# Side-chain substitutions in a nanobody against a DUF4286 family protein

The target, a DUF4286 family protein from the Bacteroidota/Chlorobiota group: MTIYEVTINIQQDAATEYEAWLREHIGQMLQLQGFLSATWTTAEEAEGGTVTHCVHYFLRDRDALQHYFLHHAEAMRQEGVRLFGGKFTATRRVLNVKEQW

The starting nanobody: QVKLEESGGGLVQAGRSLRLSCAASEHTVSFLLVGWFRQAPGKERESVAVIDWERGRTSYADSVKGRFTISRDNAKKTLYLQMNSLKPEDTAVYYCAAIPLDDLGGLSWGQGTQVTVSS

Predicted starting complex, target first:
């Protein structure tokens, strides 16, 4: 099982609109091949006039994530950039699940 | 940021072989995915072969299975494409592309190298 982590810092003045968009966007991501579930969190610490979102997408395996980047990633990102470009930053990581308790 | 430089393209007769190389000129820790893509005149760019850099697992387009082999050399940060039994339909600009694990922003592309297969 592979986790695709996306951390977003969105400017406060767009935060409500971004949250509504992100909810729908997560639903669209979960329709993609090999996306099993998602956990959406926000950080309690809010500095610099931003809101921090973190989405952990749980994927079947690393191959599913590679397929996403090959076939879907550009399209899925373009809408967010079109609507909110200049108001957010995003960082991304690939995490491998070692154990779950 | 990764910079990719392809080499090894050229004019070759059908049935012969060619080996493409792609060097990552700026060092990075590792890659989620690297691969070879191609674009023939008047066609969309298509995936040819991809490799999971960490595990070595490969995947090929149906049109090149059994003829093309992707490989990598981690020490040299270099990706290879061995192209055997070339056909005129393999004529295209071949691109190297990668997704570095420290920048999952999308595919980074090389400049491309022309492969022309004559009958």
């Amino acid at each position: 099982m592979t986790i695709y982590e996306v951390t977003i810092n969105i400017q406060q003045d767009a935060a409500t609109e971004y949250e509504a968009w992100l909810r729908e966007h997560i639903g669209q991501m979960l329709q993609l091949q090999g996306f099993l579930s998602a956990t959406w969190t926000t950080a309690e610490e809010a500095e610099g006039g931003t809101v921090t979102h973190c989405v952990h997408y749980f994927l079947r395996d690393r191959d599913a994530l590679q397929h996403y980047f090959l076939h879907h990633a550009e399209a899925m990102r373009q809408e967010g950039v079109r609507l909110f470009g200049g108001k957010f930053t995003a960082t991304r990581r690939v995490l491998n699940v070692k154990e779950q308790w | 940021q990764v910079k990719l430089e392809e080499s090894g393209g050229g004019l070759v007769q059908a049935g012969r072989s060619l080996r493409l190389s792609c060097a990552a000129s700026e060092h990075t820790v590792s890659f989620l995915l690297v691969g070879w893509f191609r674009q023939a005149p008047g066609k969309e760019r298509e995936s040819v072969a991809v490799i999971d850099w960490e595990r070595g697992r490969t995947s090929y387009a149906d049109s090149v299975k059994g003829r093309f082999t992707i490989s990598r050399d981690n020490a040299k940060k270099t990706l290879y494409l061995q192209m055997n039994s070339l056909k005129p339909e393999d004529t295209a600009v071949y691109y190297c592309a990668a997704i570095p694990l420290d920048d999952l922003g999308g595919l980074s592309w090389g400049q491309g190298t022309q492969v022309t297969v004559s009958s």

Every structure and outcome here was computed, and none was measured in an assay. Residues are numbered sequentially along each chain, not by an antibody scheme.

The site was a helical surface and an adjoining strand. On the target, Arg62, Asp63 and Gln66 formed a polar patch, Leu65, Phe69 and Leu70 a hydrophobic one, and Arg77 and strand residues Arg92 to Val94 lay alongside. The nanobody's CDR2 faced the polar patch, CDR1 lay over the helix, and CDR3 reached Phe69, Arg77 and the strand. Each step was compared with the parent, the best design up to that point.

## 1. Isoleucine 99 to valine

With isoleucine 99 changed to valine in CDR3, the binder was predicted to bind more avidly. Both side chains packed against target Phe69, while binder Arg57 lost its packing on target Asp63. Valine keeps the β-branch with one carbon fewer and may fit more easily beside the ring, though the contacts show no clear gain. Val99 was carried forward.

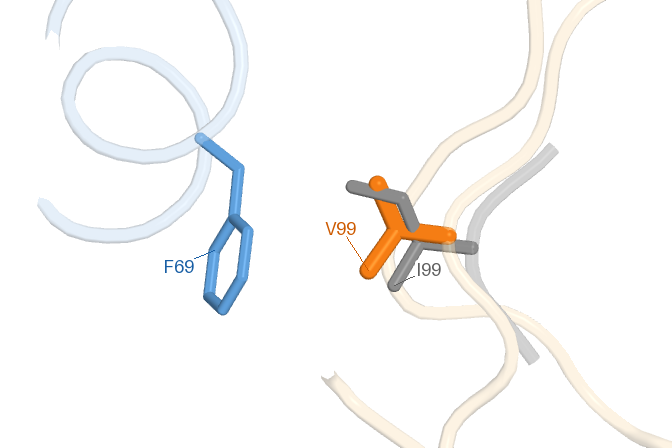
Isoleucine 99 to valine beside target Phe69, with the old side chain gray, the new one orange and target residues blue. These views use one predicted model apiece and draw its polar contacts as dashes; the text counts only contacts that most of the models share.

## 2. Leucine 32 to phenylalanine, leucine 33 to valine

Changing leucine 32 to phenylalanine and leucine 33 to valine in CDR1 raised the predicted affinity. Phe32 kept the leucine's packing on target Arg62, Leu65, Gln66 and Phe69 and its backbone hydrogen bond to Gln66, and also reached Val94. Val33 still touched target Gln66 and Leu70, and framework Phe37 gained target His71.

The ring plausibly bridged helix and strand better, but the two substitutions were not tested separately. Both entered the parent.

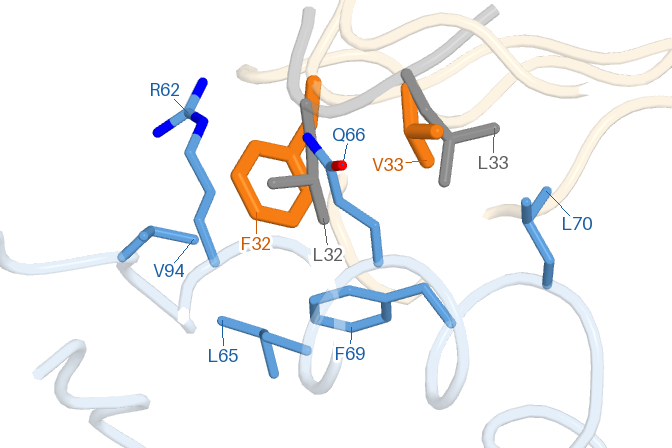
Leucine 32 to phenylalanine and leucine 33 to valine, with target Arg62, Leu65, Gln66, Phe69, Leu70 and Val94.

## 3. Leucine 104 to isoleucine

The calculations indicated that changing leucine 104 to isoleucine in CDR3 disfavored complex formation. Leucine lay against target Phe69, Arg92, Arg93 and Val94, whereas isoleucine lost Arg93. The two are equal in size, so branching next to the backbone probably suited the strand less well. Leu104 stayed.

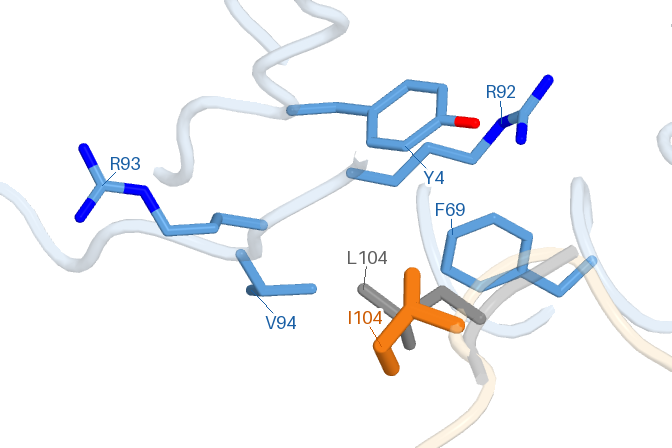
Leucine 104 to isoleucine, with target Phe69, Arg92, Arg93 and Val94.

## 4. Phenylalanine 32 to tryptophan, leucine 104 to glutamine

With phenylalanine 32 changed to tryptophan and leucine 104 to glutamine, the binder was expected to bind far less avidly. No reliable complex emerged, so there were no new contacts to read. Both original residues had covered target Phe69 and Val94. The indole may have been too bulky, the amide too polar, or both. The parent was kept.

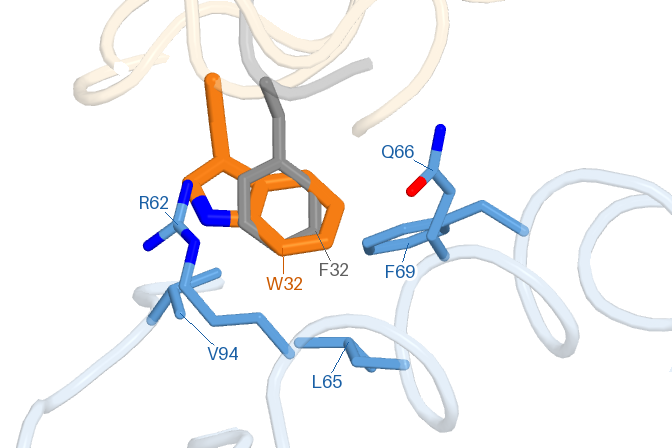
Phenylalanine 32 to tryptophan, with target Arg62, Leu65, Gln66, Phe69 and Val94.

## 5. Aspartate 52 to tyrosine, arginine 57 to serine

Changing aspartate 52 to tyrosine and arginine 57 to serine in CDR2 sharply lowered the predicted affinity, and the binder could not be placed with confidence. Asp52 had formed a salt bridge with target Arg62 and a hydrogen bond with Gln66, while Arg57 had paired with target Asp63. Losing both complementary charges is a likely cause. Neither substitution was retained.

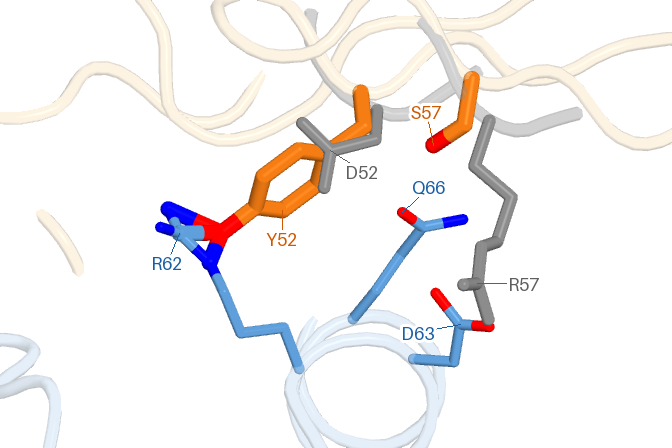
Aspartate 52 to tyrosine and arginine 57 to serine, facing target Arg62, Asp63 and Gln66.

## 6. Serine 30 to aspartate, phenylalanine 32 to tyrosine

In the calculations, changing serine 30 to aspartate and phenylalanine 32 to tyrosine was roughly neutral toward complex formation. CDR1 position 30 made no stable contact either way. Tyr32 still packed on target Arg62, Gln66, Phe69 and Val94, but lost Leu65 and the backbone hydrogen bond, and binder Asp52 stopped packing on Arg62. A ring of similar size apparently preserved enough of the fit. The parent stood.

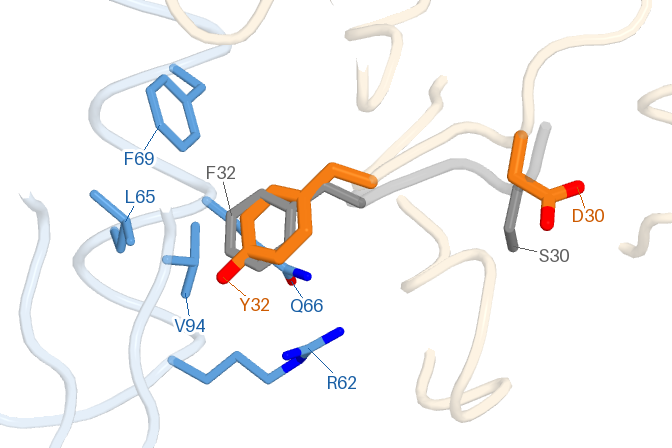
Phenylalanine 32 to tyrosine and serine 30 to aspartate, with target Arg62, Leu65, Gln66, Phe69 and Val94.

## 7. Valine 50 to arginine, aspartate 52 to tyrosine

With valine 50 changed to arginine and aspartate 52 to tyrosine, modelled binding was much weaker, and no dependable arrangement was found. CDR2 Val50 had rested on target Leu70, a poor partner for a charge. Tyr52 again removed the salt bridge to target Arg62, so either substitution could have been responsible. Both were dropped.

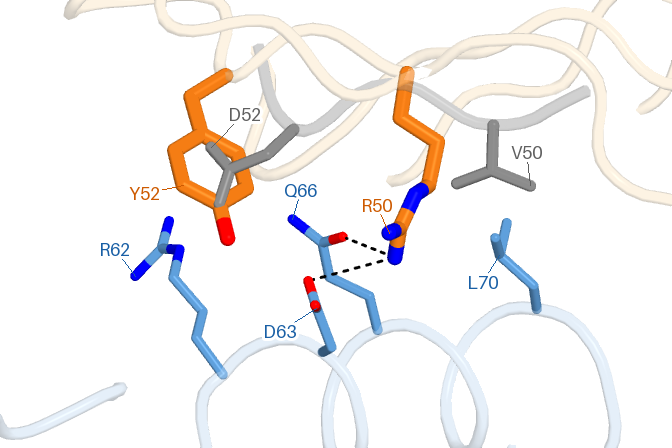
Valine 50 to arginine and aspartate 52 to tyrosine, with target Arg62, Asp63, Gln66 and Leu70.

## 8. Valine 50 to lysine, valine 99 to phenylalanine

Changing valine 50 to lysine and valine 99 to phenylalanine cut the predicted affinity steeply. Lys50 still touched target Leu70, and Phe99 extended beyond target Phe69 to Ala73 and Arg77. However, binder Asp52 lost its packing on target Arg62, and binder Leu104 left Val94. The ring may have crowded its neighbors, or the lysine may have been costly to bury. Both valines stayed.

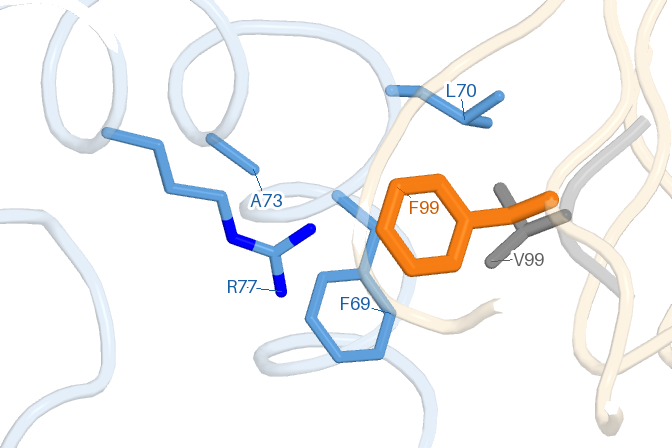
Valine 99 to phenylalanine, with target Phe69, Leu70, Ala73 and Arg77.

## 9. Arginine 55 to aspartate, valine 99 to leucine

The calculations indicated that changing arginine 55 to aspartate and valine 99 to leucine strongly disfavored the complex. CDR2 Arg55 had packed on target Arg62 despite their like charges, and aspartate, although opposite in charge, made no lasting contact. Leu99 kept target Phe69, while binder Phe37 lost target His71. Lost packing at 55 or extra bulk at 99 could account for the result. The parent was unchanged.

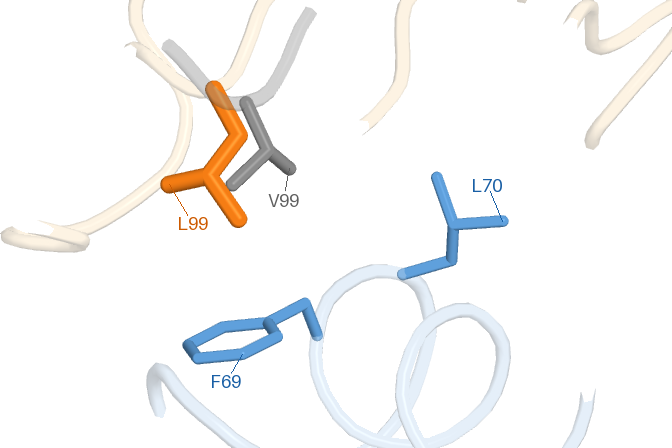
Valine 99 to leucine, beside target Phe69 and Leu70.

## 10. Phenylalanine 32 to tyrosine, aspartate 52 to serine

With phenylalanine 32 changed to tyrosine and aspartate 52 to serine, the binder was predicted to bind far less avidly. It shifted on the target. Ser52 hydrogen-bonded to target Asp63 in place of the Arg62 salt bridge, and binder Ile51 and Trp53 made new backbone hydrogen bonds. Meanwhile Tyr32 kept only target Gln66, and binder Val33 and Phe37 lost contacts with the helix.

Since Tyr32 was tolerated in step 6, the loss of Asp52 is the likelier cause. The pair was discarded.

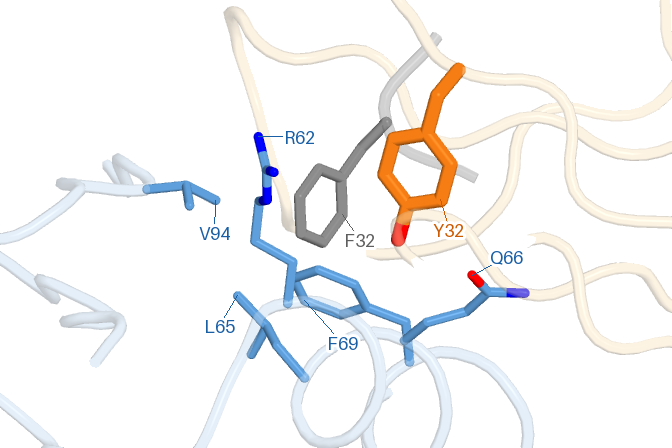
Phenylalanine 32 to tyrosine, with target Arg62, Leu65, Gln66, Phe69 and Val94.

## 11. Aspartate 52 to isoleucine

Changing only aspartate 52 to isoleucine made the computed affinity fall sharply, leaving no trustworthy model of the complex. Isoleucine can neither pair with target Arg62 nor hydrogen-bond through its side chain to Gln66. This isolated position 52 and suggested that its carboxylate helps anchor the binder. Asp52 stayed.

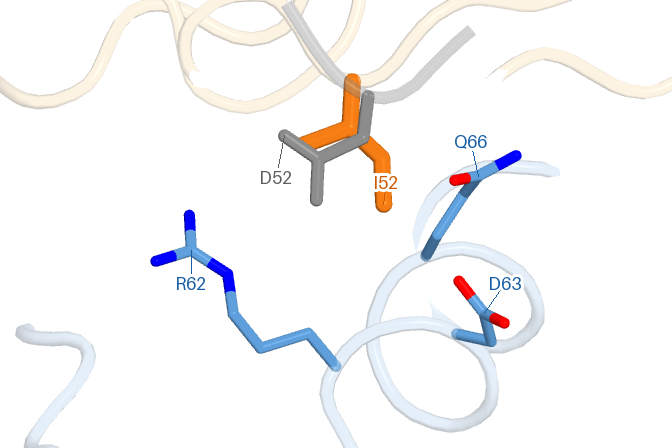
Aspartate 52 to isoleucine, facing target Arg62, Asp63 and Gln66.

## 12. Leucine 101 to arginine, glycine 106 to glutamine

In the calculations, changing leucine 101 to arginine and glycine 106 to glutamine favored complex formation. Neither CDR3 position had held a steady contact in the parent. Arg101 now lay near the like charge of target Arg62, and Gln106 only grazed target Arg77. Binder Glu54 gained a salt bridge to Arg62, while Asp52 lost its packing there and Leu104 lost target Val94.

The new bridge may have helped, but the contacts do not clearly explain the gain or assign it to either substitution. Both were carried forward.

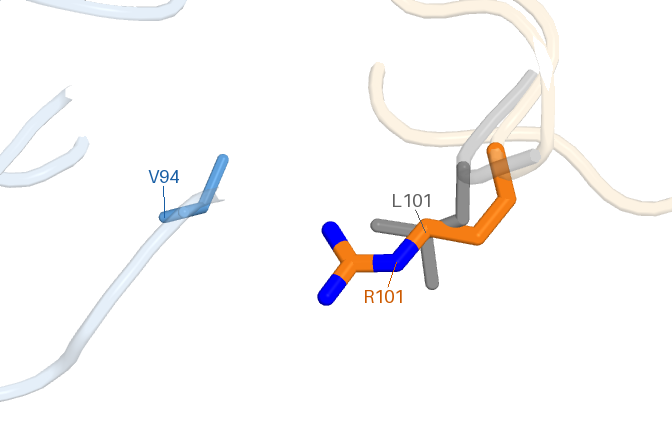
Leucine 101 to arginine, with target Val94.

## 13. Leucine 107 to isoleucine

With leucine 107 changed to isoleucine in CDR3, the binder was expected to bind much as before. Isoleucine kept the packing on target Leu70 and added Glu74. An aliphatic side chain presumably gains little from touching a carboxylate-bearing residue. Leu107 stayed.

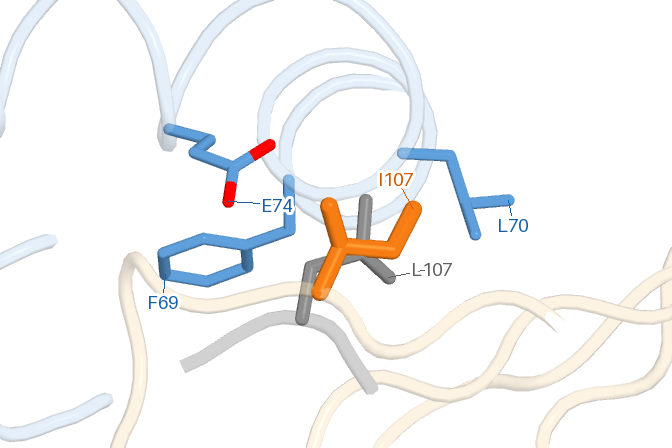
Leucine 107 to isoleucine, with target Phe69, Leu70 and Glu74.

## 14. Phenylalanine 32 to histidine, glycine 105 to isoleucine

Changing phenylalanine 32 to histidine and glycine 105 to isoleucine greatly reduced the predicted affinity. His32 hydrogen-bonded to target Gln66 and kept Phe69 and Val94, but lost Arg62 and Leu65. In CDR3, Ile105 packed on target Ala73, Arg77 and Arg92 but gave up the glycine's backbone hydrogen bond to Arg77. Binder Arg101 no longer sat near target Arg62. Either the smaller, more polar ring or a constrained loop could have been at fault. Neither substitution was kept.

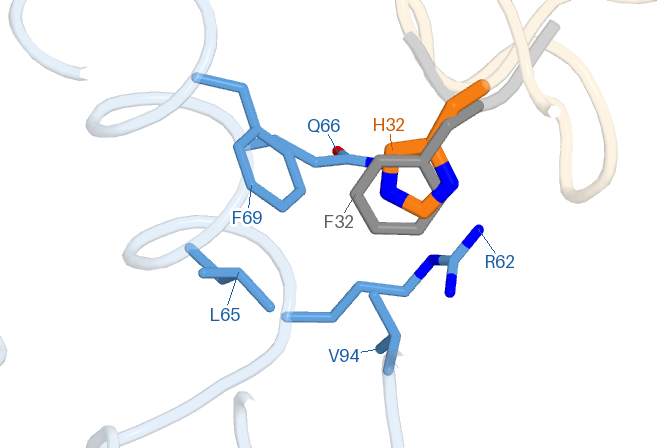
Phenylalanine 32 to histidine, with target Arg62, Leu65, Gln66, Phe69 and Val94.

## 15. Arginine 55 to glutamine

The calculations indicated that changing arginine 55 to glutamine was about neutral toward the complex. Glutamine kept the packing on target Arg62 without the repulsion. However, binder Arg57 now lay near Arg62 and stopped packing on target Asp63, which may have offset any relief. Position 55 evidently did not need a positive charge. The parent stood.

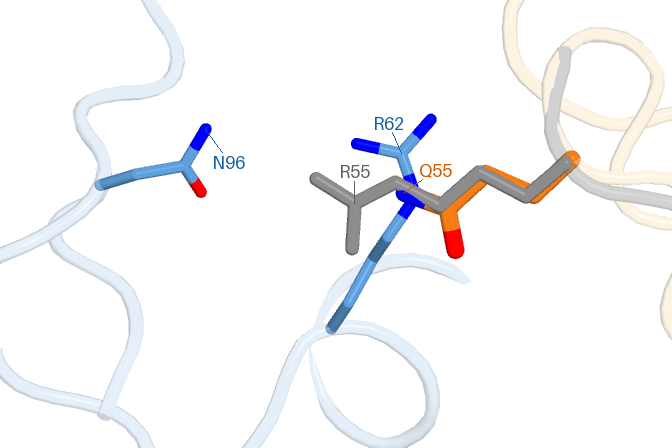
Arginine 55 to glutamine, with target Arg62 and Asn96.

## 16. Valine 50 to asparagine, leucine 104 to arginine

With valine 50 changed to asparagine and leucine 104 to arginine, the binder was predicted to bind less avidly. Asn50 remained on target Leu70. Arg104 kept target Phe69 and touched Val94, but lost Arg92 and Arg93, whose charges may have repelled it. Both substitutions put polar groups against hydrophobic surface, so their effects cannot be separated. Both were dropped.

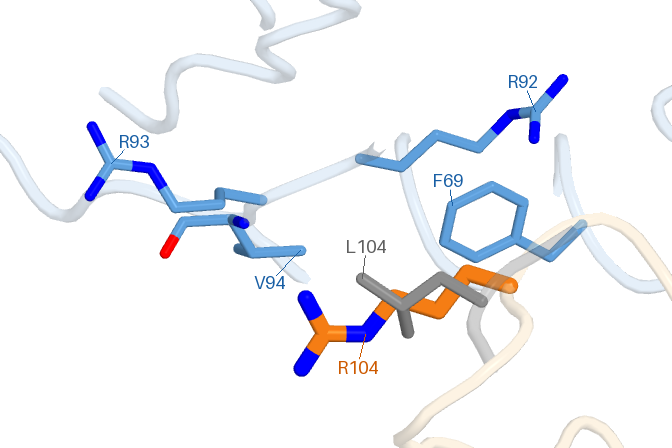
Leucine 104 to arginine, with target Phe69, Arg92, Arg93 and Val94.

## 17. Aspartate 52 to serine, glycine 105 to asparagine

Changing aspartate 52 to serine and glycine 105 to asparagine lowered the computed affinity steeply. Asn105 kept the backbone hydrogen bond to target Arg77 and added bonds to Arg92 and the Ala90 backbone, and binder Leu104 also bonded to Arg77. Ser52 still hydrogen-bonded to target Gln66, but the Arg62 salt bridge was gone. Binder Phe32 lost its backbone bond to Gln66, and Val99 left target Phe69. The new hydrogen bonds apparently could not make up for these losses, and the parent was retained.

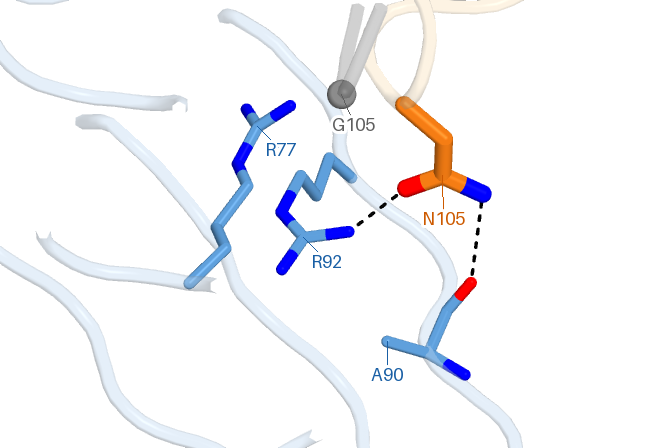
Glycine 105 to asparagine, with target Arg77, Ala90 and Arg92.

## The best design

The best design came from step 12 and carried Phe32, Val33, Val99, Arg101 and Gln106. It was predicted to bind far better than the starting nanobody, with a confidently modelled interface.

Its sequence: QVKLEESGGGLVQAGRSLRLSCAASEHTVSFFVVGWFRQAPGKERESVAVIDWERGRTSYADSVKGRFTISRDNAKKTLYLQMNSLKPEDTAVYYCAAVPRDDLGQLSWGQGTQVTVSS

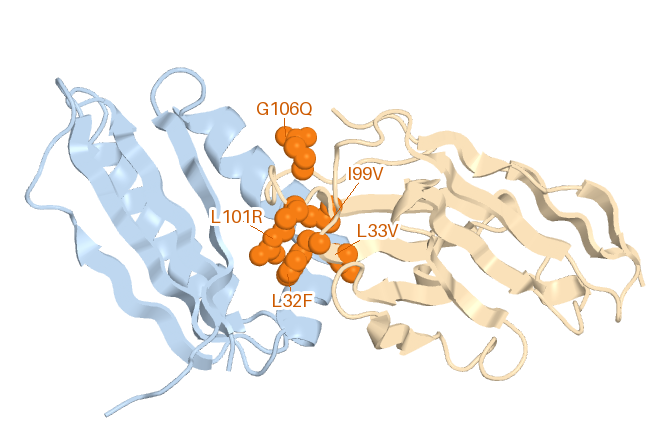
The final complex, with the target pale blue, the binder pale orange and the side chains that differ from the start as orange spheres.

## What this target wants from a binder

The predictions favor complementary charges at the polar patch, above all binder Asp52 against target Arg62 and Gln66. Every design lacking it fared much worse, though only isoleucine was tried alone. Binder Glu54 and Arg57 added salt bridges to target Arg62 and Asp63, while position 55 accepted arginine or glutamine.

Around target Phe69 and Leu70, the predictions favor closely fitted hydrophobic side chains on the binder: phenylalanine at 32 (with tyrosine tolerated), valine at 33, 50 and 99, framework Phe37, leucine at 104, and leucine or isoleucine at 107. Binder Gly105 offered its backbone to target Arg77, and Arg101 and Gln106 were favored as a pair, for unclear reasons.

The predictions argue against replacing Asp52 or putting isoleucine at 104. On the weaker evidence of paired substitutions, they also discourage polar or charged residues at 50 and 104, larger ones at 99, tryptophan or histidine at 32, and replacing Gly105. Extra contacts did not make up for disturbing these core interactions.